# Editing a minibinder against a bacterial DUF2267 protein

The target is a bacterial DUF2267 domain-containing protein, and the sequence shown may be just one domain of it.

Target sequence: MPFPSEYQRATDHFCAFLTEVRDRCGYGSSHQAYTTVQGVFQVFRCRLSLADAIRFAGALPVGMRALFIADWDPDEERLPFIDHAQMNCEVSQLRSEHNFSTRTAIEEVATCLWLHVDREKLEAVLAKLPTAAADFWSPV

The site is largely helical, with adjoining loops. It offers nonpolar side chains, such as the target's Leu50, Ile54, Val62, Ile69 and Trp72, alongside its positively charged Arg65 and Lys121. The binder, 68 residues long, meets it mainly through helices 2 and 3 and the loop between them.

Starting binder: SRERWEEEIEELLKDYDSETRAVVLAMAQQADKFDDETLELFKEAFSEDEEGREAFDEFLRIYRRRRR

Backbone model:
């Protein structure tokens, strides 16, 4: 824990993001928010080339960026983008052992993400990705 | 574990600002999963200025020396 105060502030920003996800999704804990965000990132990143996923991660604040690249298998199966309801089902299945369901996890996480990122930076990256990638993060 | 390259990376990080340190630390935790071409993509995508690029270059130099 002997990190400078600026690294600790980046951790505080990430915790604020998770608290907002928790509250919007009605979760009982920030841990449930954490695992939900991780699942959303995992469902998203397998639908991009490795290079495009890395470019997307570069637009994220440090805490989210670290979570995005955590437990990444670069050889994982690539999947096409499908409708949000089906992808939300995938997010729920990744966390099935926690016995909770969220039918709008992608949308709620997307809403929170846009409140906590550099919007111009994220918009610029999404403009260089397939349209489906931008649609994924469209809060609806 | 007292892995020497991790200690060397931490020593490197003392010379850089907090955001640069956080980026390099995130990469250090995942570097083993990626080949050299992919690590260059991480450098390009994660470096926002010359200081960040320099820190990433030093990280990669230390990391690659250890892999040999």
């Amino acid at each position: 824990m002997p990190f400078p105060s600026e690294y600790q502030r980046a951790t505080d920003h990430f915790c604020a993001f998770l608290t907002e996800v928790r509250d919007r999704c009605g979760y009982g804990s920030s841990h449930q928010a954490y695992t939900t965000v991780q699942g959303v990132f995992q469902v998203f990143r397998c639908r991009l080339s490795l290079a495009d996923a890395i470019r997307f991660a570069g637009a994220l604040p440090v805490g989210m960026r670290a979570l995005f690249i955590a437990d990444w298998d670069p050889d994982e199966e690539r999947l096409p983008f499908i409708d949000h309801a089906q992808m939300n089902c995938e997010v729920s299945q990744l966390r099935s052992e926690h016995n909770f369901s969220t039918r709008t996890a992608i949308e709620e996480v997307a809403t929170c993400l846009w409140l906590h990122v550099d919007r111009e930076k994220l918009e610029a990256v999404l403009a260089k990705l397939p349209t489906a990638a931008a649609d994924f993060w469209s809060p609806v | 574990s007292r892995e020497r390259w991790e200690e060397e990376i931490e020593e490197l990080l003392k010379d850089y600002d907090s955001e640069t340190r956080a980026v390099v630390l995130a990469m250090a935790q995942q570097a083993d999963k990626f080949d050299d071409e992919t690590l260059e993509l991480f450098k390009e995508a994660f470096s926002e200025d010359e200081e960040g690029r320099e820190a990433f270059d030093e990280f990669l130099r230390i990391y690659r020396r250890r892999r040999r």

The structures and binding effects here are model predictions, so experiments might show something different. Each trial edits the current lead, the best design so far, and is compared with it. Residues belong to the binder unless marked as the target's.

## Trial 1: What happens with tyrosine in place of Leu25 and glutamate in place of Phe46?

Prediction: The pair comes out behind and is dropped. Tyr25, in helix 2, touches target Phe3 as leucine does. In helix 3, Glu46 trades phenylalanine's packing against target Ala57, Gly58 and Arg65 for a salt bridge to that arginine. Glu48 loses its own bridge there, so the glutamates may be competing.

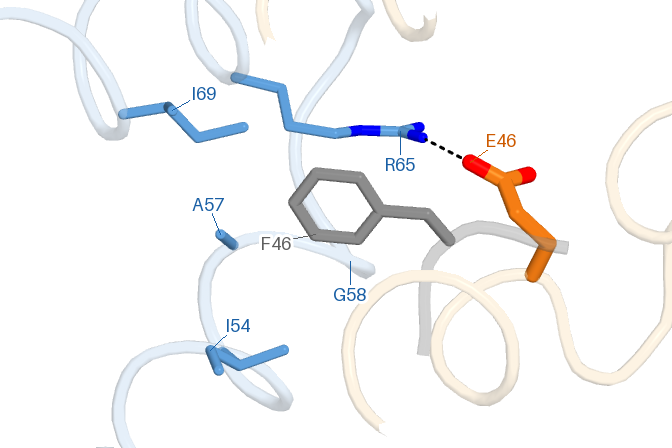
Glutamate in place of Phe46 near target Ala57, Gly58 and Arg65, with the old side chain gray, the new one orange and target residues blue. Only one of the repeated predictions is pictured each time, with dashes for its possible hydrogen bonds; a bond that most other predictions lack is treated as absent in the text.

## Trial 2: What does proline in place of Ser18 do?

Prediction: Predicted affinity is essentially unchanged, and the starting design remains the lead. Both residues rest against target Glu6. Proline probably fits because the start of helix 2 needs no backbone NH for helical hydrogen bonding.

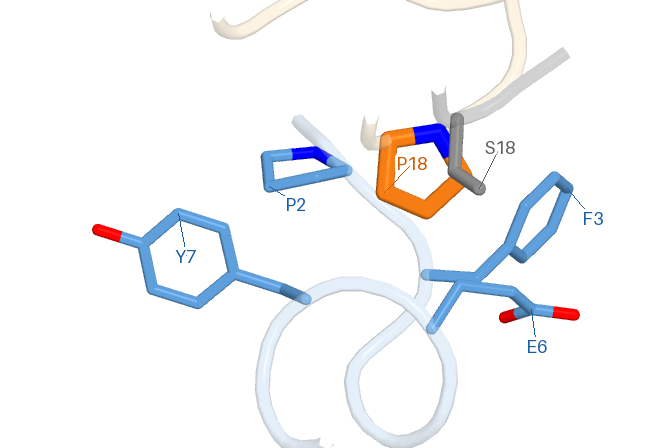
Proline in place of Ser18 near target Phe3 and Glu6.

## Trial 3: How does methionine in place of Phe34 fare?

Prediction: It falls far behind and is discarded. From the loop, Phe34 nestles against target Leu50, Trp72 and Pro74, whereas the variant cannot be placed reliably on the target. A flexible chain may be a poor substitute for a broad, rigid ring here.

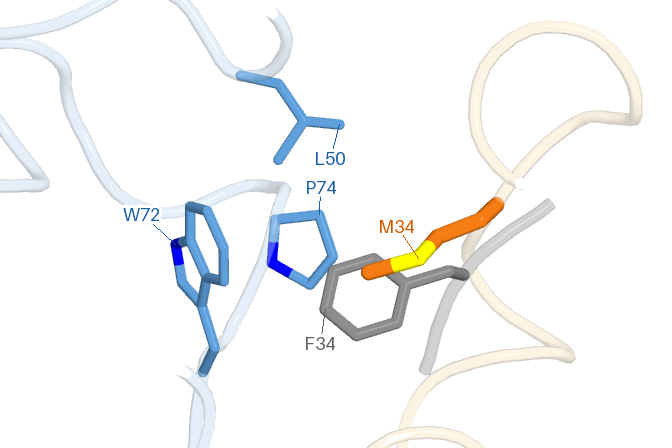
Methionine in place of Phe34 near target Leu50, Trp72 and Pro74.

## Trial 4: What about serine in place of Asp17 and asparagine in place of Phe46?

Prediction: This design comes out ahead and becomes the current lead. Loop position 17 has no lasting target contact with either residue. Asn46 replaces the ring's packing with a hydrogen bond to target Arg65, a natural partner for an amide oxygen. The binder shifts, bringing Val23 against target Ala66 and letting Gln30 hydrogen-bond to the target backbone. Neither edit can be credited alone.

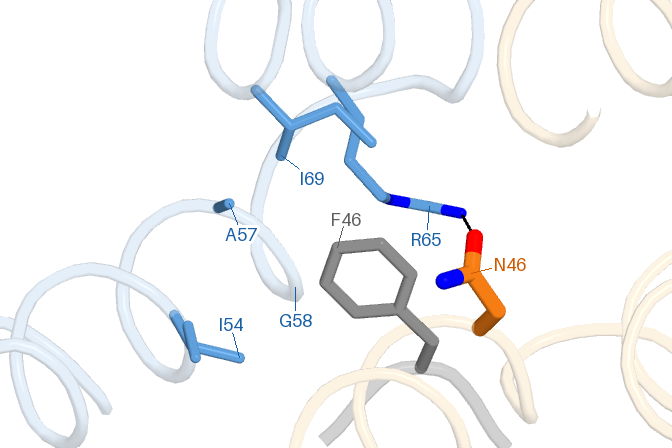
Asparagine in place of Phe46 near target Gly58, Arg65 and Ile69.

## Trial 5: What follows from serine in place of Glu48?

Prediction: Predicted affinity is higher, and Ser48 joins the lead. This loop position exchanges salt bridges with target Arg65 and Lys121 for a hydrogen bond to the arginine. Ala45 regains a contact with target Ile54 lost in the previous trial. The smaller residue may let helix 3 settle better, outweighing exposed charge pairs.

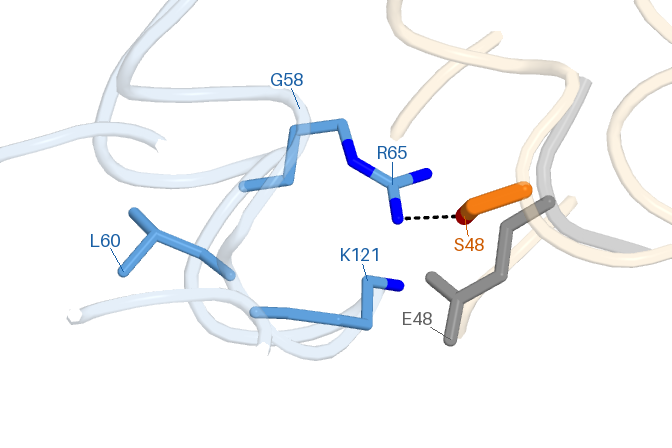
Serine in place of Glu48 near target Arg65 and Lys121.

## Trial 6: What if phenylalanine is in place of Leu25 and leucine in place of Phe34?

Prediction: The variant trails by a wide margin and is dropped. Its position on the target is uncertain. In the lead, Leu25 has no consistent target contact, while Phe34 lies against target Leu50 and Pro74. Losing that ring is the likelier cause, though Phe25 may contribute.

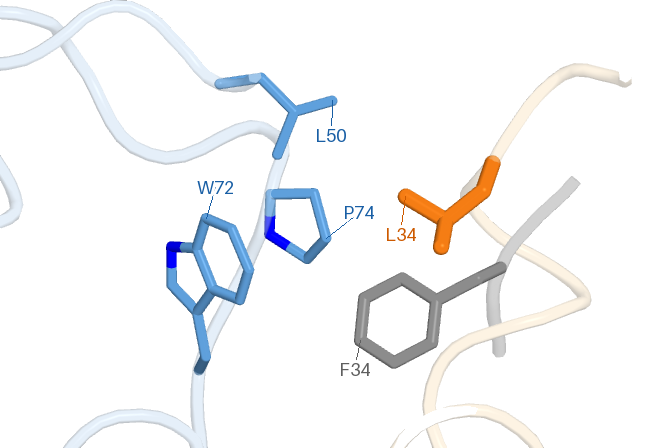
Leucine in place of Phe34 near target Leu50, Trp72 and Pro74.

## Trial 7: How do leucine in place of Gln30 and phenylalanine in place of Leu41 perform?

Prediction: Predicted affinity is much lower, with no dependable binding arrangement, so the lead stays. Leucine cannot reproduce the hydrogen bonds from Gln30, in helix 2, to the backbone of target Ile69, Asp71 and Trp72. In helix 3, phenylalanine may crowd the space Leu41 fills against target Ala51 and Ile54.

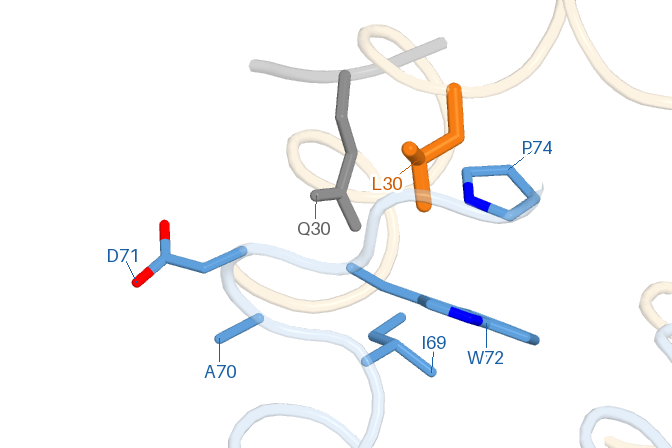
Leucine in place of Gln30 near target Ile69, Asp71 and Trp72.

## Trial 8: What comes of glutamine in place of Glu19 and methionine in place of Leu41?

Prediction: These edits come out far behind and are not kept. Early in helix 2, Gln19 still touches target Val62 and Gly63 but loses glutamate's hydrogen bond and packing with target Thr11, perhaps because an amide is a weaker acceptor. Met41 keeps leucine's partners, although Ala45 slips off target Ile54.

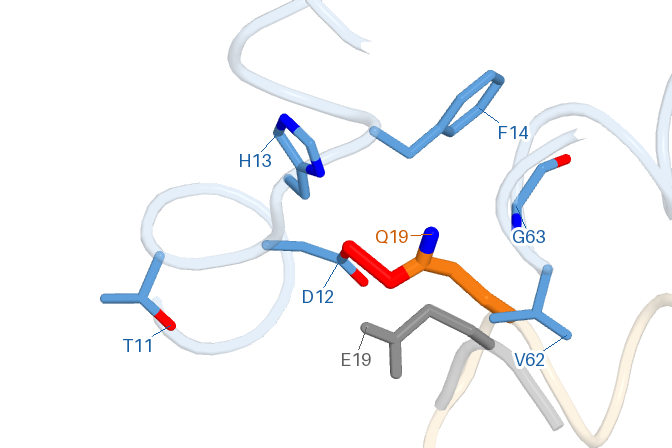
Glutamine in place of Glu19 near target Thr11, Val62 and Gly63.

## Trial 9: What is the effect of glutamine in place of Arg21 and proline in place of Leu25?

Prediction: Predicted affinity drops sharply, no clear placement emerges, and both edits are discarded. Glutamine removes a positive charge near target Arg9, which ought to ease repulsion. Proline in the middle of helix 2, however, probably disrupts the helix, even though Leu25 has no regular target partner.

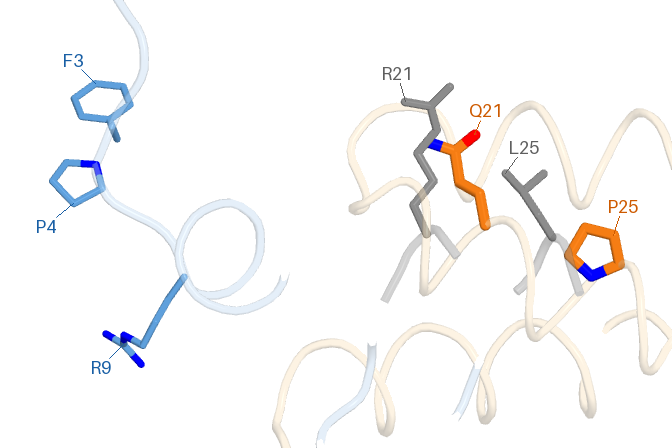
Glutamine in place of Arg21 and proline in place of Leu25 near target Phe3 and Arg9.

## Trial 10: What about leucine in place of Glu19 and glutamate in place of Leu41?

Prediction: The swap lands far behind the lead and is dropped. How it would sit on the target is unresolved. Leu19 has no side-chain group to hydrogen-bond with target Thr11, while Glu41 puts charge where leucine meets nonpolar target Ala51 and Ile54. Either mismatch could be responsible.

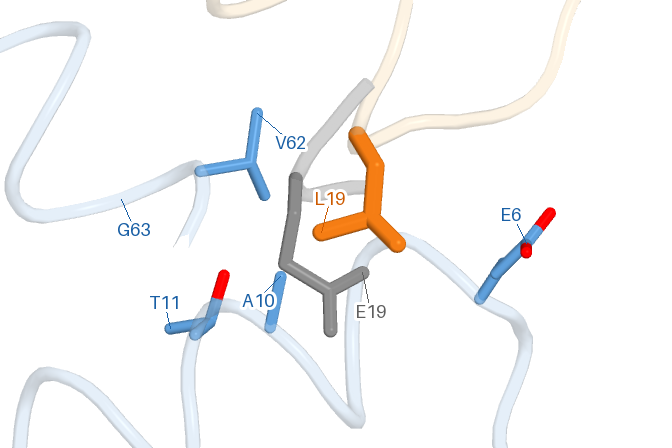
Leucine in place of Glu19 near target Thr11, Val62 and Gly63.

## Trial 11: How do methionine in place of Lys33 and isoleucine in place of Phe42 fare?

Prediction: Much lower predicted affinity and an uncertain placement leave the lead unchanged. Lys33, ending helix 2, touches target Pro74 and hydrogen-bonds to the backbone of target Trp72, a bond methionine's side chain cannot supply. In helix 3, isoleucine may be too short to span target Ile54, Ile69 and Trp72 as Phe42 does.

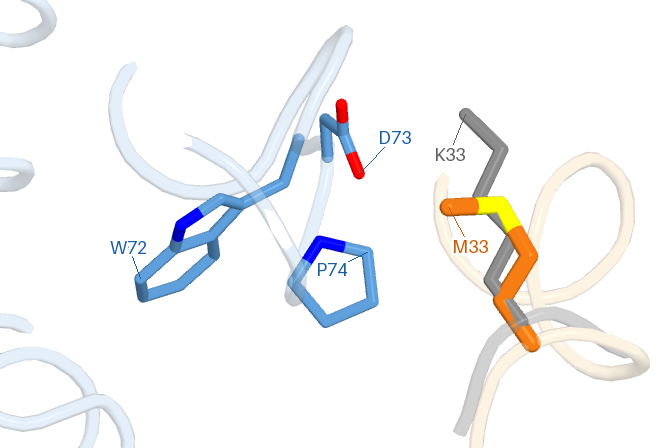
Methionine in place of Lys33 near target Trp72 and Pro74, with the variant laid onto the earlier design's pose.

## Trial 12: What happens with proline in place of Ser18 and leucine in place of Phe34?

Prediction: The pair comes out behind and is set aside. Ser18 only grazes target Arg9 and Thr11, and Pro18 holds no consistent contact. Leu34 keeps target Pro74 but loses target Leu50. Gln30 and Lys33 also lose hydrogen bonds to the target backbone, though Lys33 gains a salt bridge to target Asp73. Since proline alone was neutral earlier, leucine is the likelier liability.

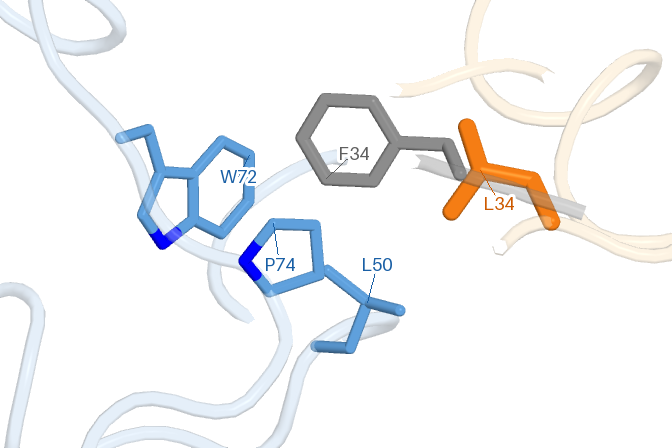
Leucine in place of Phe34 near target Leu50, Trp72 and Pro74.

## Trial 13: What do alanine in place of Val23 and asparagine in place of Ala28 do?

Prediction: They fall well behind, by a large margin, and neither is retained. Val23 sits against target Ala66, while the smaller alanine just brushes target Val62 and Arg65. The binder shifts, and Glu19 loses target Thr11 and Gly63. Position 28 stays without a stable target contact, but asparagine may weaken helix 2.

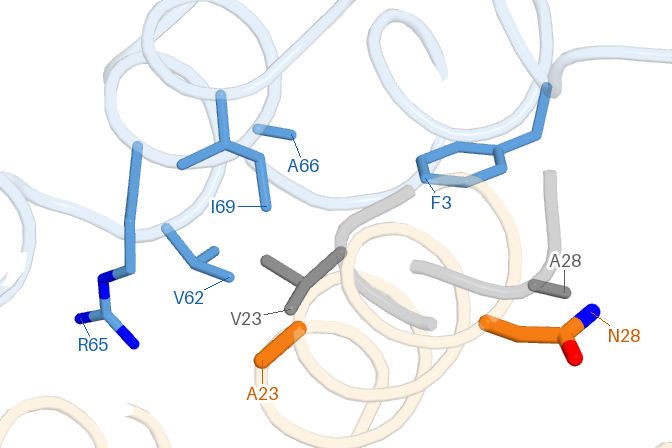
Alanine in place of Val23 and asparagine in place of Ala28 near target Val62, Arg65 and Ala66.

## Trial 14: How does glycine in place of Ala26 compare?

Prediction: It comes out about level, so alanine stays. Glycine gives up this helix 2 position's contact with target Ile69, suggesting that the methyl group contributes little.

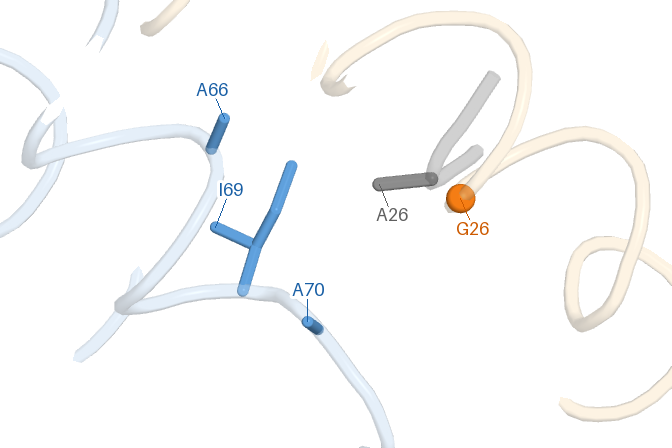
Glycine in place of Ala26 near target Ala66 and Ile69.

## Trial 15: What if proline is in place of Ser18 and valine in place of Met27?

Prediction: Predicted affinity is higher, and both edits enter the lead. Pro18 rests against target Arg9, which serine only skims. Val27 has less contact with target Ile69 than methionine, but Val23 now reaches target Arg65. Gln30 and Lys33 lose hydrogen bonds to the target backbone. Helix 2 may sit better overall, though neither edit is isolated on this lead.

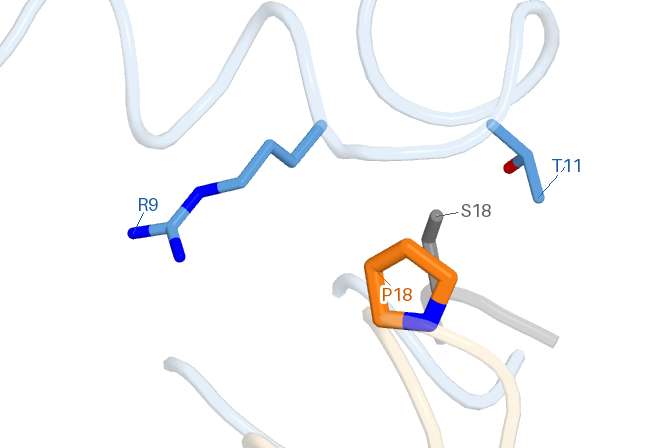
Proline in place of Ser18 near target Arg9 and Thr11.

## Trial 16: What follows from glutamate in place of Pro18 and serine in place of Thr20?

Prediction: This variant comes out behind and is dropped. Glu18 loses proline's contact with target Arg9 and, despite its opposite charge, forms no lasting salt bridge. Ser20, like threonine, only grazes target Val62. The lost packing may matter, even though Arg21 no longer lies close to the target's like-charged Arg9.

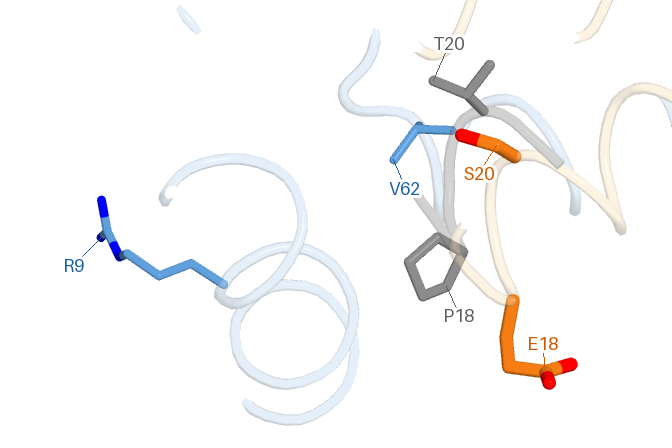
Glutamate in place of Pro18 and serine in place of Thr20 near target Arg9 and Val62.

## Trial 17: How do tyrosine in place of Ala45 and isoleucine in place of Asn46 perform?

Prediction: Predicted affinity is far lower, and the lead stands. Tyr45 keeps target Ile54 and adds packing and a hydrogen bond with target Arg55. Ile46 lies against target Arg65 and Ile69, bonding to the arginine through its backbone. Yet Pro18 loses target Arg9 and Glu19 its bond to target Thr11, so extra bulk on helix 3 may unseat helix 2.

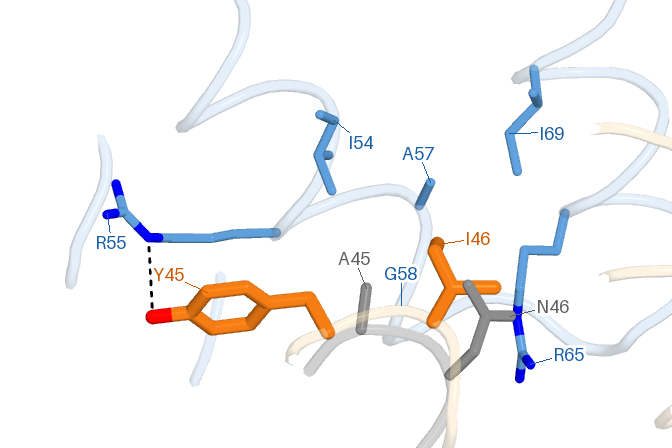
Tyrosine in place of Ala45 and isoleucine in place of Asn46 near target Ile54, Arg55 and Arg65.

## Trial 18: What does phenylalanine in place of Gln30 do?

Prediction: There is no clear change in predicted affinity, so glutamine remains. Gln30 touches target Trp72, while the ring spreads along the target loop from Asp71 to Pro74. That gain may be offset as Pro18 leaves target Arg9 and Val23 leaves target Arg65.

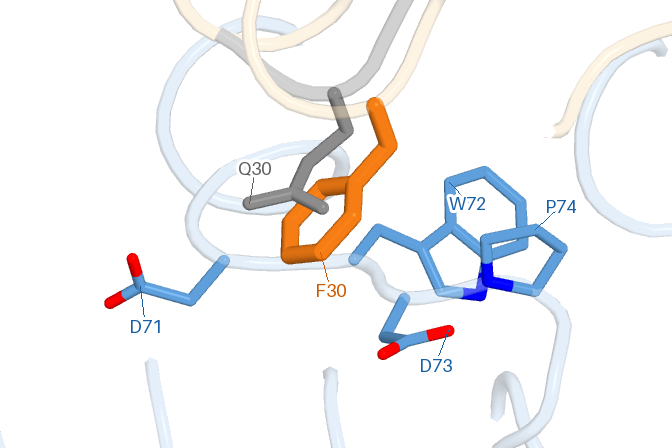
Phenylalanine in place of Gln30 near target Asp71, Trp72, Asp73 and Pro74.

## Trial 19: What comes of arginine in place of Glu19 and threonine in place of Asn46?

Prediction: The design comes out far behind, lacks a trustworthy placement, and is discarded. Arginine reverses the charge of the residue that hydrogen-bonds to target Thr11, including its backbone. Threonine may not reach target Arg65 as asparagine does. Their separate effects are unknown.

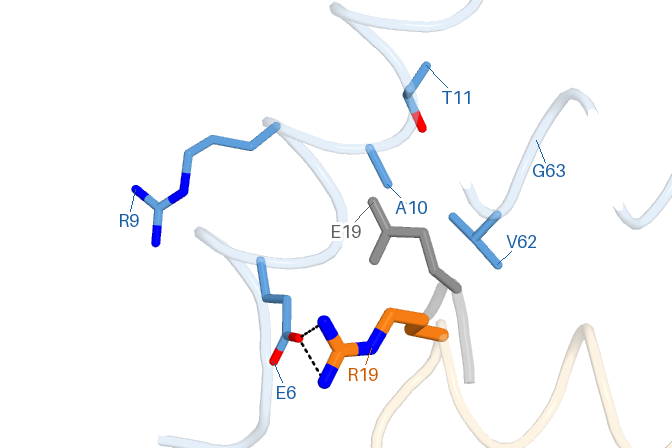
Arginine in place of Glu19 near target Arg9, Thr11 and Val62.

## Which design is best overall?

The trial 15 design is best, with a confidently modelled interface and much higher predicted affinity than the start. It carries Ser17, Pro18, Val27, Asn46 and Ser48.

Final binder: SRERWEEEIEELLKDYSPETRAVVLAVAQQADKFDDETLELFKEANSSDEEGREAFDEFLRIYRRRRR

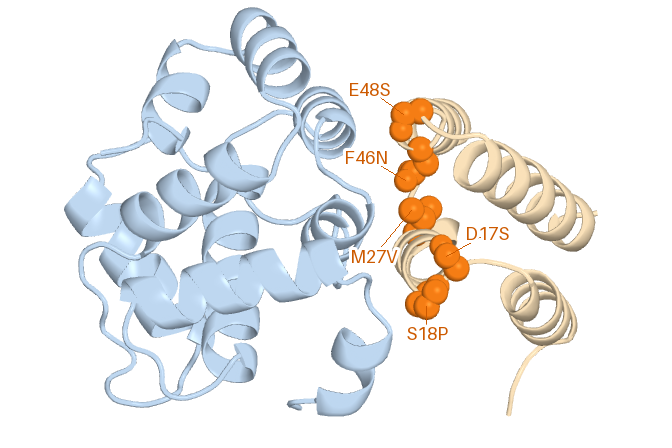
The final complex, with the target pale blue, the binder pale orange and side chains that differ from the start as orange spheres.

## What does this target want from a binder?

The predictions favor a nonpolar core, with aromatic Phe34 against target Leu50 and Pro74, and Phe42 against target Ile54, Ile69 and Trp72. Beside them, Leu41 covers target Ala51 and Ile54, small Ala45 meets target Ile54, and Val23 fits against target Val62, Arg65 and Ala66. Phe34 has the most direct support, since the others change only in paired edits.

At the edges, the predictions favor Glu19 as a hydrogen-bond acceptor for target Thr11, and small, neutral, polar residues at 46 and 48 near target Arg65. Proline suits the start of helix 2, at least alongside Val27. Position 26 tolerates glycine, and position 30 phenylalanine.

They argue against replacing the Phe34 ring with methionine or leucine and, less directly, against removing Glu19, putting charge at 41, placing proline mid-helix or adding bulk at 45 and 46. An added contact or salt bridge does not guarantee higher predicted affinity, especially when contacts elsewhere are lost.